Substitutions in a nanobody against a cupin domain-containing protein: a question-and-answer study

The target is a cupin domain-containing protein from Mycobacteriales, possibly a single domain of it: MSYVVVDATSIPAGHGPHPAASPFDRRISDALHVSAFEVYQVELPPGAETVPHDHLDDRNDDVYAVIAGDGWIVIDGASIAVGPGQFVSVELHHRRHLHAGPDGLTVIAVCAEQRDVTPPARGGQPKESSTPAVREPPEEAR
The binder is a nanobody, which starts as: QVQLVESGGGLVQAGGSLRLSCAASGSTLSDYINGWYRQAPGKQRELVAAIFLSGVIYYADSVKGRFTLSRDNAKNTVYLQMNSLKPEDTAVYYCNVYGERHYWGQGTQVTVSS

A model of the two together, with the target as the first chain:
């Protein structure tokens, strides 16, 4: 029987090989010896942000699962409130980043190279999925 | 081409202060996430302080209350005021500009003797 169990706190943050890796990313998939997809635990302190980016270069699909705290995922400049239990997918051409609220934001990010398949409803119908909260990101004192 | 030039490092006694500067060219700092990282011998590079796109400033727990990050947009320069220095703060400090990728300075040595 072969399995691996890791505690995320044993995995240093900011260690990822990606050029755009944030300092808050713990690369879980390497510690689990999983190569088919990447898994990160992203632990954003209060008010912290990741960098806006798309996945045109690597063609990854991303799923973000919020497991603690609150904040926003910002997609092409539009802030969408997120909290524990919510899942978000972002198509590869949209710029996205995370923005933590006052209690911080912990997210599991799962990334894999997009396969040449047409999933149901992709590009077919508008999504009417989970309700974005109407909270604005913290307005920075200018 | 983005260029970052750090200055202000040196040798200082515990309890002392240093002010690091990072002058940027080839980019406007306020359009990016700016930060200071440090790397002690045999350790991983770690984020010390950052100013995000929103203007929110982050500090690592190990430096909160002792370090202050600031930015002078007219001089396109970011600063790290380091007070109450401890031997544990000994490291090479790197200025960072973070947008589509990370841009790094050459680093400046900070050595805190007991």
């Amino acid at each position: 029987m072969s399995y691996v169990v890791v505690d995320a706190t044993s995995i240093p943050a900011g260690h990822g090989p990606h050029p755009a890796a944030s300092p808050f990313d713990r690369r879980i998939s390497d510690a689990l010896h999983v190569s088919a997809f990447e898994v990160y635990q992203v632990e954003l302190p209060p008010g912290a942000e990741t960098v806006p980016h798309d996945h045109l270069d690597d063609r990854n699909d991303d799923v973000y699962a919020v497991i603690a705290g609150d904040g926003w995922i910002v997609i092409d400049g539009a802030s969408i409130a997120v909290g524990p239990g919510q899942f978000v997918s972002v198509e590869l051409h949209h710029r996205r980043h995370l923005h933590a609220g006052p209690d911080g934001l912990t997210v599991i990010a799962v990334c894999a190279e997009q396969r040449d398949v047409t999933p149901p409803a992709r590009g077919g119908q508008p999504k009417e999925s989970s309700t974005p909260a109407v909270r604005e990101p913290p307005e920075e004192a200018r | 081409q983005v260029q970052l030039v750090e200055s202000g490092g040196g040798l200082v006694q515990a309890g002392g202060s240093l002010r690091l500067s990072c002058a940027a060219s080839g980019s406007t700092l306020s359009d990016y996430i700016n930060g200071w990282y440090r790397q002690a011998p045999g350790k991983q590079r770690e984020l010390v302080a950052a100013i995000f796109l929103s203007g929110v400033i982050y500090y690592a727990d190990s430096v909160k209350g002792r370090f202050t990050l600031s930015r002078d947009n007219a001089k396109n320069t970011v600063y790290l005021q380091m007070n109450s220095l401890k031997p544990e703060d000994t490291a090479v400090y790197y200025c960072n500009v973070y947008g589509e990728r990370h841009y790094w300075g050459q680093g400046t040595q900070v050595t805190v003797s007991s």
Every structure and every binding outcome described here is computed by a model, and none has been measured. Residues are numbered sequentially along each chain as shown, not by an antibody scheme, and "the incumbent" is the best design at that point, beginning with the starting nanobody.

Q: Phe52 sits in CDR2 of the binder. What does the substitution Phe52 to Tyr, which keeps the aromatic ring and adds a hydroxyl, do to predicted binding?

A: This mutant is predicted to impair binding severely, so the starting design remains the incumbent. In the incumbent, Phe52 lies against the target's Phe24, Ala48 and Glu49. With Tyr52 the model finds no placement it can trust, so no new contacts can be read. The added hydroxyl brings bulk and polarity to a spot filled by a purely hydrophobic ring, which may be what the site tolerates poorly.

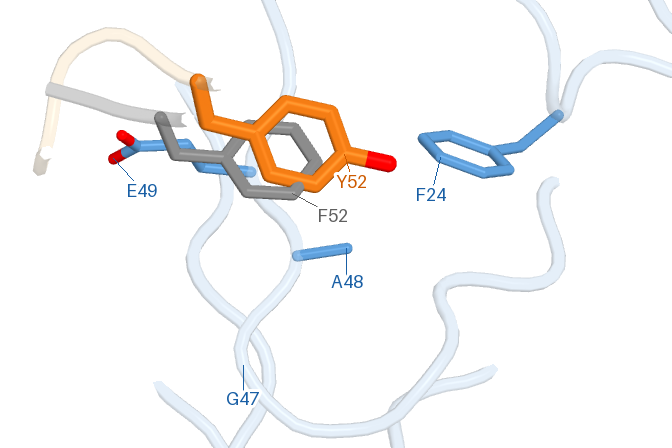
Close-up of Phe52 to Tyr, with the old side chain in gray, the new one in orange and the target's Phe24, Gly47, Ala48 and Glu49 in blue. Here and below, any dashes link polar atoms that lie close in one sampled model; only those that persist from model to model count as bonds in the text.

Q: Ile33 is in CDR1. How does Ile33 to Lys, a change from a greasy side chain to a charged one, fare?

A: It is strongly deleterious in silico, and the incumbent is unchanged. Ile33 makes a hydrophobic contact with the target's Val51. The Lys33 mutant gives no reliable pose. A likely reason is that a positive charge is a poor partner for the aliphatic side chain of Val51.

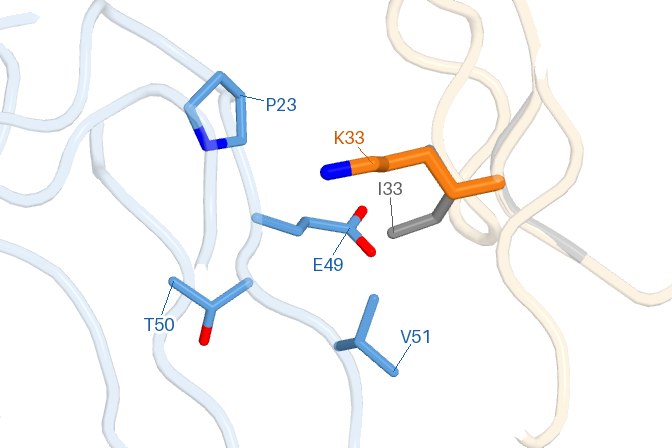
Close-up of Ile33 to Lys, the variant laid onto the earlier design's pose, with the target's Pro23, Glu49, Thr50 and Val51.

Q: Ser54 is another CDR2 residue. What follows from Ser54 to Asn, which swaps one polar side chain for a larger one?

A: The mutant underperforms the incumbent by a wide margin in silico and is not carried forward. Ser54 hydrogen-bonds to the target's Glu49 through both its backbone and its side chain. Once Asn is there, the model cannot dock the binder with confidence. Asn can also hydrogen-bond, so polarity alone does not account for the loss; its greater size may.

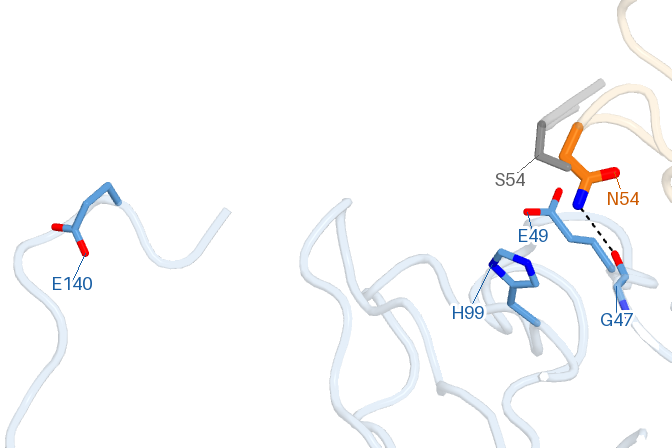
Close-up of Ser54 to Asn, with the target's Gly47, Glu49, His99 and Glu140.

Q: Gly55 comes next in CDR2. What is the effect of Gly55 to Asn, which puts a polar side chain where there was none?

A: The substitution is predicted to be neutral, and the incumbent stays in place. Neither Gly55 nor Asn55 holds a lasting contact with the target, which fits the flat result. Elsewhere, the binder's Tyr58 loses its contact with the target's Phe24, without a clear predicted cost.

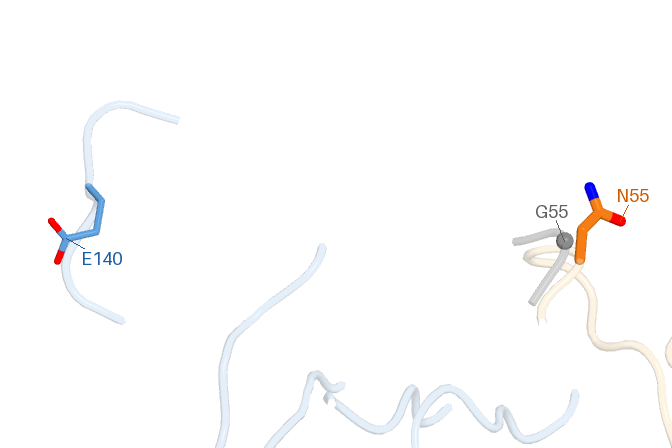
Close-up of Gly55 to Asn, with the target's Glu140.

Q: Tyr98 belongs to CDR3. What happens on Tyr98 to Lys, which exchanges an aromatic ring for a flexible, charged chain?

A: Predicted binding is greatly weakened, and the incumbent survives. Tyr98 rests against the target's Ala20 and Val51, and its side chain hydrogen-bonds to the backbone of Ala20. The Lys98 mutant has no dependable modelled pose. Lys can form hydrogen bonds, but its charge probably suits the small, nonpolar surroundings badly.

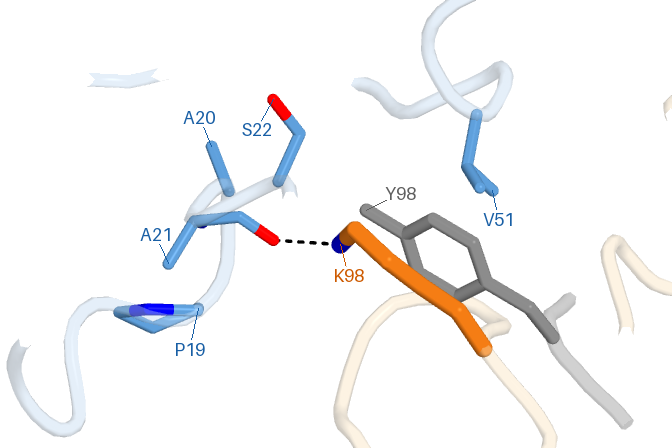
Close-up of Tyr98 to Lys, with the target's Pro19, Ala20, Ala21, Ser22 and Val51.

Q: Back at position 52 in CDR2, the incumbent still carries Phe. How does Phe52 to Lys compare?

A: It is predicted to be highly deleterious, leaving the incumbent as it was. The ring's contacts with the target's Phe24, Ala48 and Glu49 have no trustworthy replacement, because the model does not settle on a pose. Lys carries a charge opposite to that of Glu49, yet this does not rescue the mutant; losing the hydrophobic ring seems to matter more.

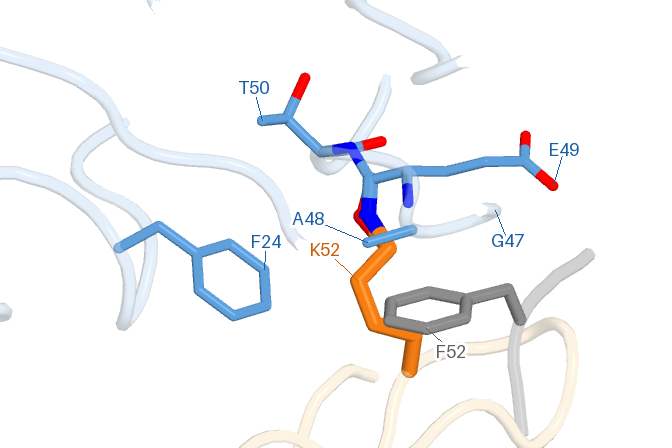
Close-up of Phe52 to Lys, with the target's Phe24, Gly47, Ala48, Glu49 and Thr50.

Q: Tyr98 in CDR3 is now changed to Val, a smaller, wholly nonpolar residue. What does Tyr98 to Val do?

A: The mutant performs about as well as the incumbent in silico, so it is not adopted. Val98 keeps contact with the target's Ala20 and Val51 and adds Ser22, but it cannot make the side-chain hydrogen bond to the backbone of Ala20. Two other binder residues also lose contacts: Val56 with Gly47, and His102 its hydrogen bond to the backbone of Ala21. The retained hydrophobic contact may offset these losses.

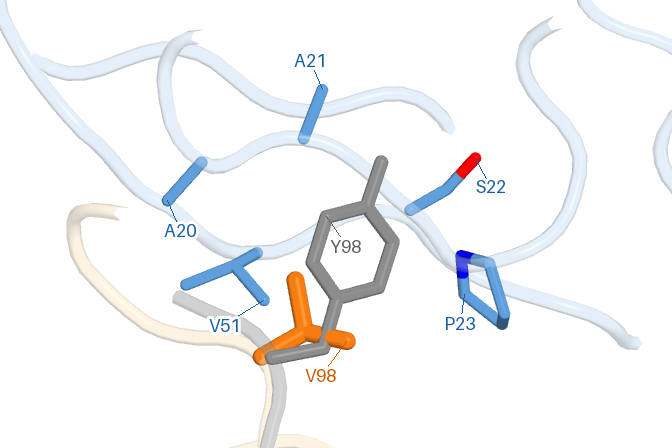
Close-up of Tyr98 to Val, the old binder laid onto the new pose, with the target's Ala20, Ala21, Ser22, Pro23 and Val51.

Q: At the same CDR3 position, what does Tyr98 to His do, given that it keeps an aromatic ring but makes it smaller and more polar?

A: This substitution is predicted to strengthen binding by a large margin, and the His98 design becomes the incumbent. His98 preserves what Tyr98 did: it touches the target's Ala20 and Val51 and hydrogen-bonds to the backbone of Ala20. Since the listed contacts are the same, they do not explain the size of the gain.

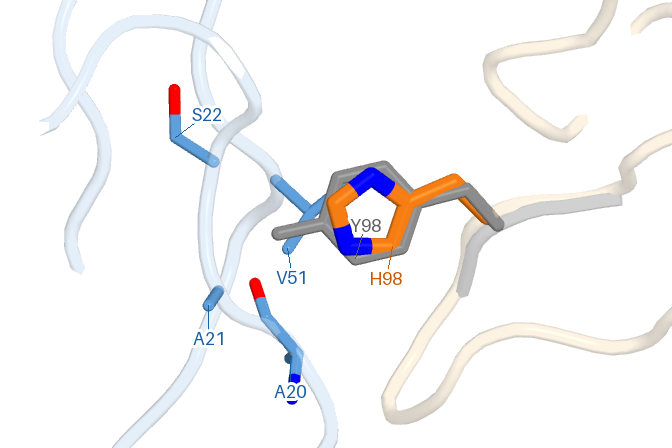
Close-up of Tyr98 to His, with the target's Ala20, Ala21, Ser22 and Val51.

Q: Arg101 is also in CDR3, near the new His98. What is the result of Arg101 to Ser, which removes a long, charged side chain?

A: The mutant outperforms the incumbent in silico and replaces it. Arg101 leans on the target's Pro19, whereas Ser101 makes only marginal contact there. His98 gains a side-chain hydrogen bond to the backbone of Pro19, while His102 loses a backbone-to-backbone hydrogen bond with that same residue. With contacts both gained and lost, the cause of the improvement stays unclear.

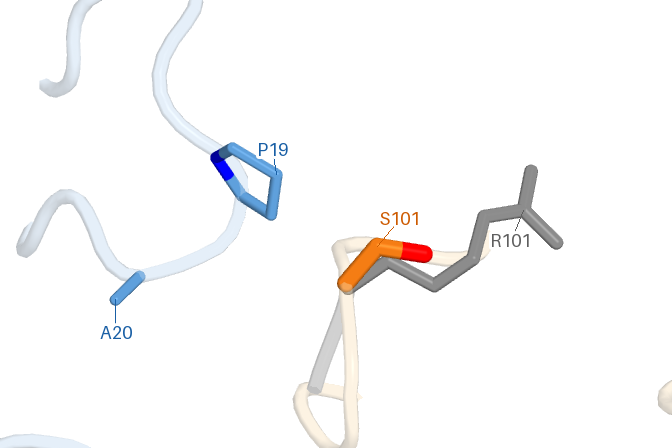
Close-up of Arg101 to Ser, with the target's Pro19 and Ala20.

Q: Tyr58 lies towards the end of CDR2. How does Tyr58 to Lys alter the prediction?

A: It is predicted to impair binding badly, and the incumbent keeps His98 and Ser101 unaltered. Tyr58 covers the target's Phe24 and Pro45. No credible pose emerges with Lys58. An aromatic ring suits these hydrophobic neighbours, and a charged, non-aromatic chain is probably a poor substitute.

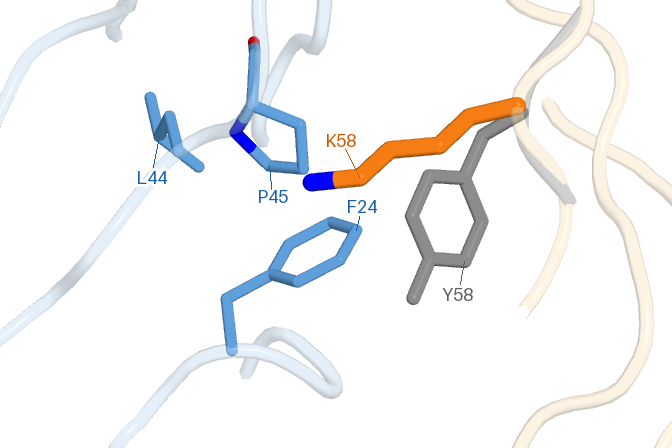
Close-up of Tyr58 to Lys, the variant laid onto the earlier design's pose, with the target's Phe24, Leu44 and Pro45.

Q: Leu53 occupies the middle of CDR2. What does Leu53 to Phe, a larger and aromatic hydrophobic residue, bring?

A: The substitution is predicted to be beneficial, and the design carrying it is the new incumbent. Leu53 touches the target's Glu49 and Pro52, and its backbone hydrogen-bonds to Glu49. Phe53 retains all of this and also reaches Val51. Ile33 gives up its contact with Glu49. The bigger hydrophobic surface of Phe is a plausible source of the gain.

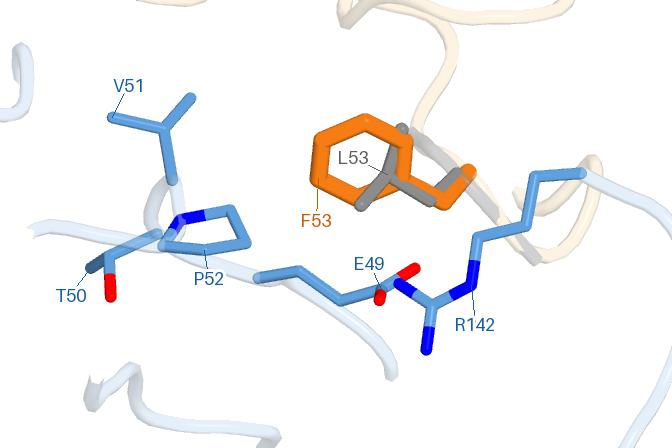
Close-up of Leu53 to Phe, with the target's Glu49, Thr50, Val51, Pro52 and Arg142.

Q: The incumbent now has His98 in CDR3. What happens with His98 to Phe, which keeps a ring but removes its polar atoms?

A: The mutant falls far behind the incumbent in silico and is dropped. His98 hydrogen-bonds through its side chain to the backbone of the target's Pro19 and sits against Ala20 and Val51. Phe98 cannot make that bond, and it contacts Ser22, Pro23 and Val51 instead. Tyr37 loses Pro23 and His102 loses its hydrogen bond to the backbone of Ala21, while the backbone of Arg45 gains a hydrogen bond to the target's His15. The missing polar group at position 98 probably contributes, alongside this wider rearrangement.

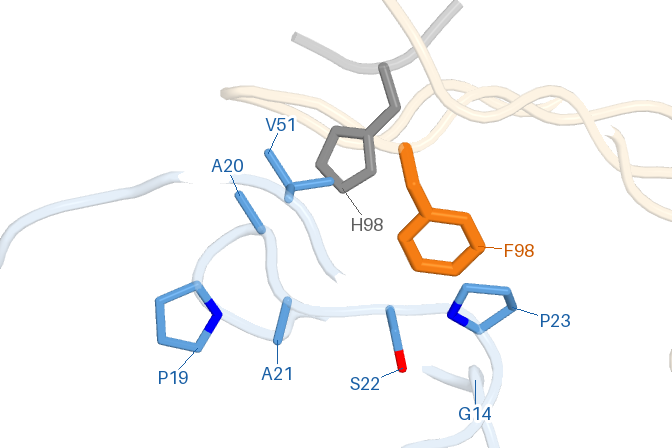
Close-up of His98 to Phe, with the target's Gly14, Pro19, Ala20, Ala21, Ser22, Pro23 and Val51.

Q: Position 52 in CDR2 is changed again. Is Leu, hydrophobic but not aromatic, an adequate stand-in in Phe52 to Leu?

A: The prediction is a severe loss of binding, and the incumbent holds. Phe52 still lies on the target's Phe24, Ala48 and Glu49, and the Leu52 mutant yields no pose worth reading. Hydrophobicity by itself therefore seems insufficient; the aromatic ring appears to matter.

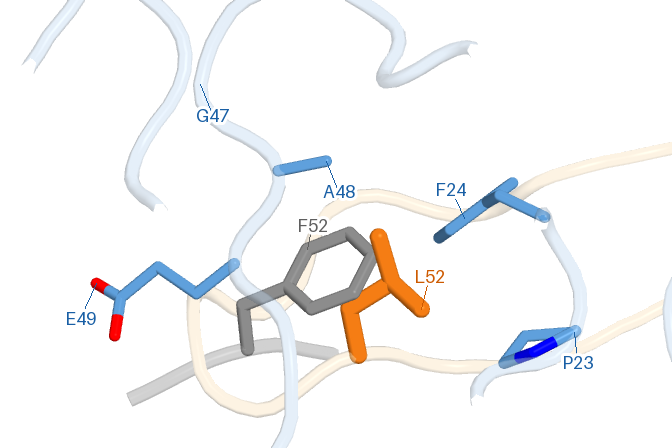
Close-up of Phe52 to Leu, with the target's Pro23, Phe24, Gly47, Ala48 and Glu49.

Q: His102 sits near the end of CDR3. What does His102 to Gln, polar but without a ring, do?

A: It is predicted to weaken binding, plainly though not drastically, so the incumbent is kept. His102 rests on the target's His15 and hydrogen-bonds through its side chain to the backbone of Ala21. Gln102 loses that bond and only grazes His15 and Gly16. Gln is polar too, so the missing aromatic ring may be part of the reason.

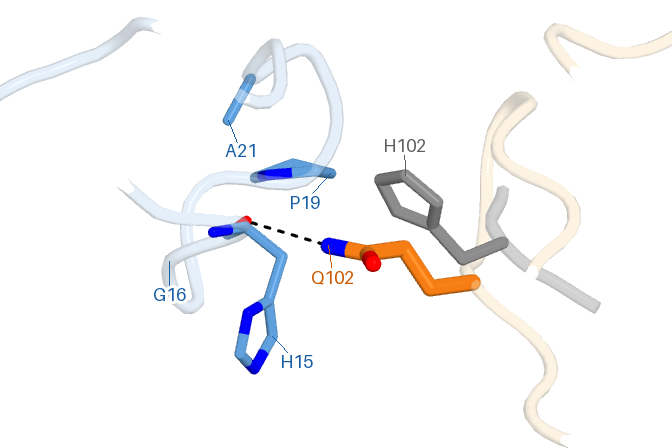
Close-up of His102 to Gln, with the target's His15, Gly16, Pro19 and Ala21.

Q: Ser30 is in CDR1. What is the consequence of Ser30 to Asp, which introduces a negative charge?

A: In silico, the mutant is on a par with the incumbent and does not displace it. Neither Ser30 nor Asp30 has a persistent contact with the target, so a neutral outcome is unsurprising.

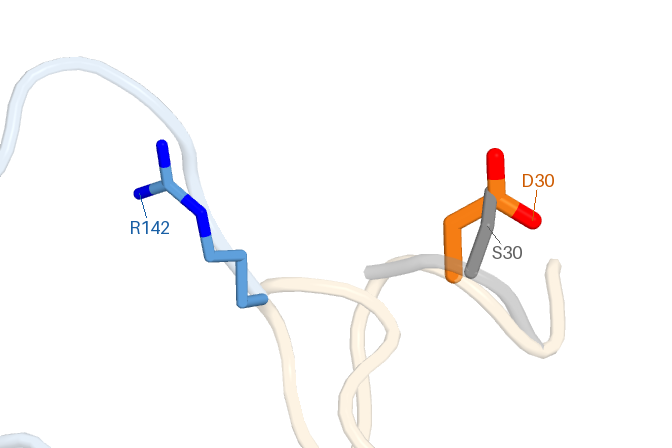
Close-up of Ser30 to Asp, with the target's Arg142.

Q: At position 52 in CDR2, how does Phe52 to Val, a still smaller aliphatic choice, turn out?

A: It is predicted to be strongly deleterious, and the incumbent stands. The contacts of Phe52 with the target's Phe24, Ala48 and Glu49 are again left without a reliable modelled counterpart. Val is probably too small, and lacks the ring, to fill the same role.

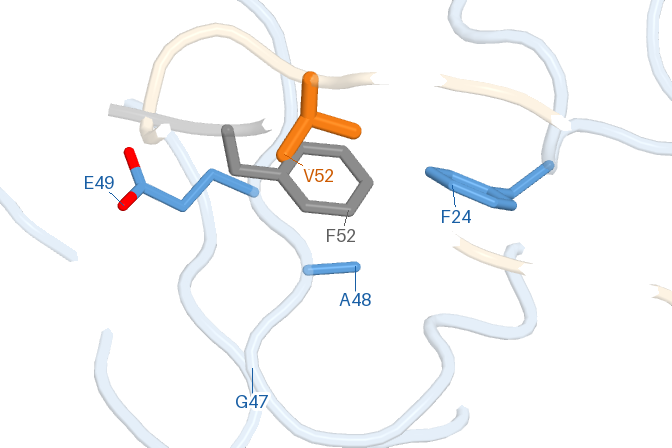
Close-up of Phe52 to Val, with the target's Phe24, Gly47, Ala48 and Glu49.

The overall best design carries Tyr98 to His, Arg101 to Ser and Leu53 to Phe, and is predicted to bind far better than the starting nanobody: QVQLVESGGGLVQAGGSLRLSCAASGSTLSDYINGWYRQAPGKQRELVAAIFFSGVIYYADSVKGRFTLSRDNAKNTVYLQMNSLKPEDTAVYYCNVHGESHYWGQGTQVTVSS

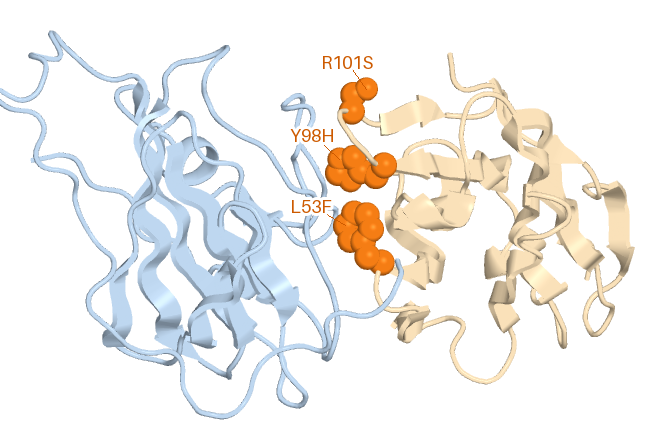
The whole final complex, with the target in pale blue, the binder in pale orange and the side chains that differ from the start as orange spheres.

What does this target want from a binder? The predictions favor an aromatic, hydrophobic CDR2 surface. Position 52 is the strictest: Phe is preferred over Tyr, Leu, Val and Lys against the target's Phe24, Ala48 and Glu49. Phe also beats Leu at 53, and Tyr beats Lys at 58, beside Phe24 and Pro45. Ser at 54 is favored for its hydrogen bonds to Glu49, with the larger Asn disfavored. In CDR1, Ile33 suits Val51 better than Lys does.

In CDR3, His is the preferred residue at 98, where it combines a ring with a hydrogen bond to the target's backbone. Neither feature is a complete rule: Tyr has both and is predicted to be weaker, while Val has neither and matched Tyr. His is also favored over Gln at 102, and Ser over Arg at 101, though the contacts do not settle why. The gains at 98, 101 and 53 were each seen on a different incumbent, so their sizes may depend on that order.

The clearest thing to avoid is Lys within the contact surface, since it is predicted to fail at 33, 52, 58 and 98. Positions 30 and 55, which lack lasting contacts, tolerate the changes tried. The final model also shows Glu100 in a salt bridge with the target's Arg95, and Tyr37, Leu47, Val56 and Trp104 in contact with the target, but none of these was varied, so their importance remains open.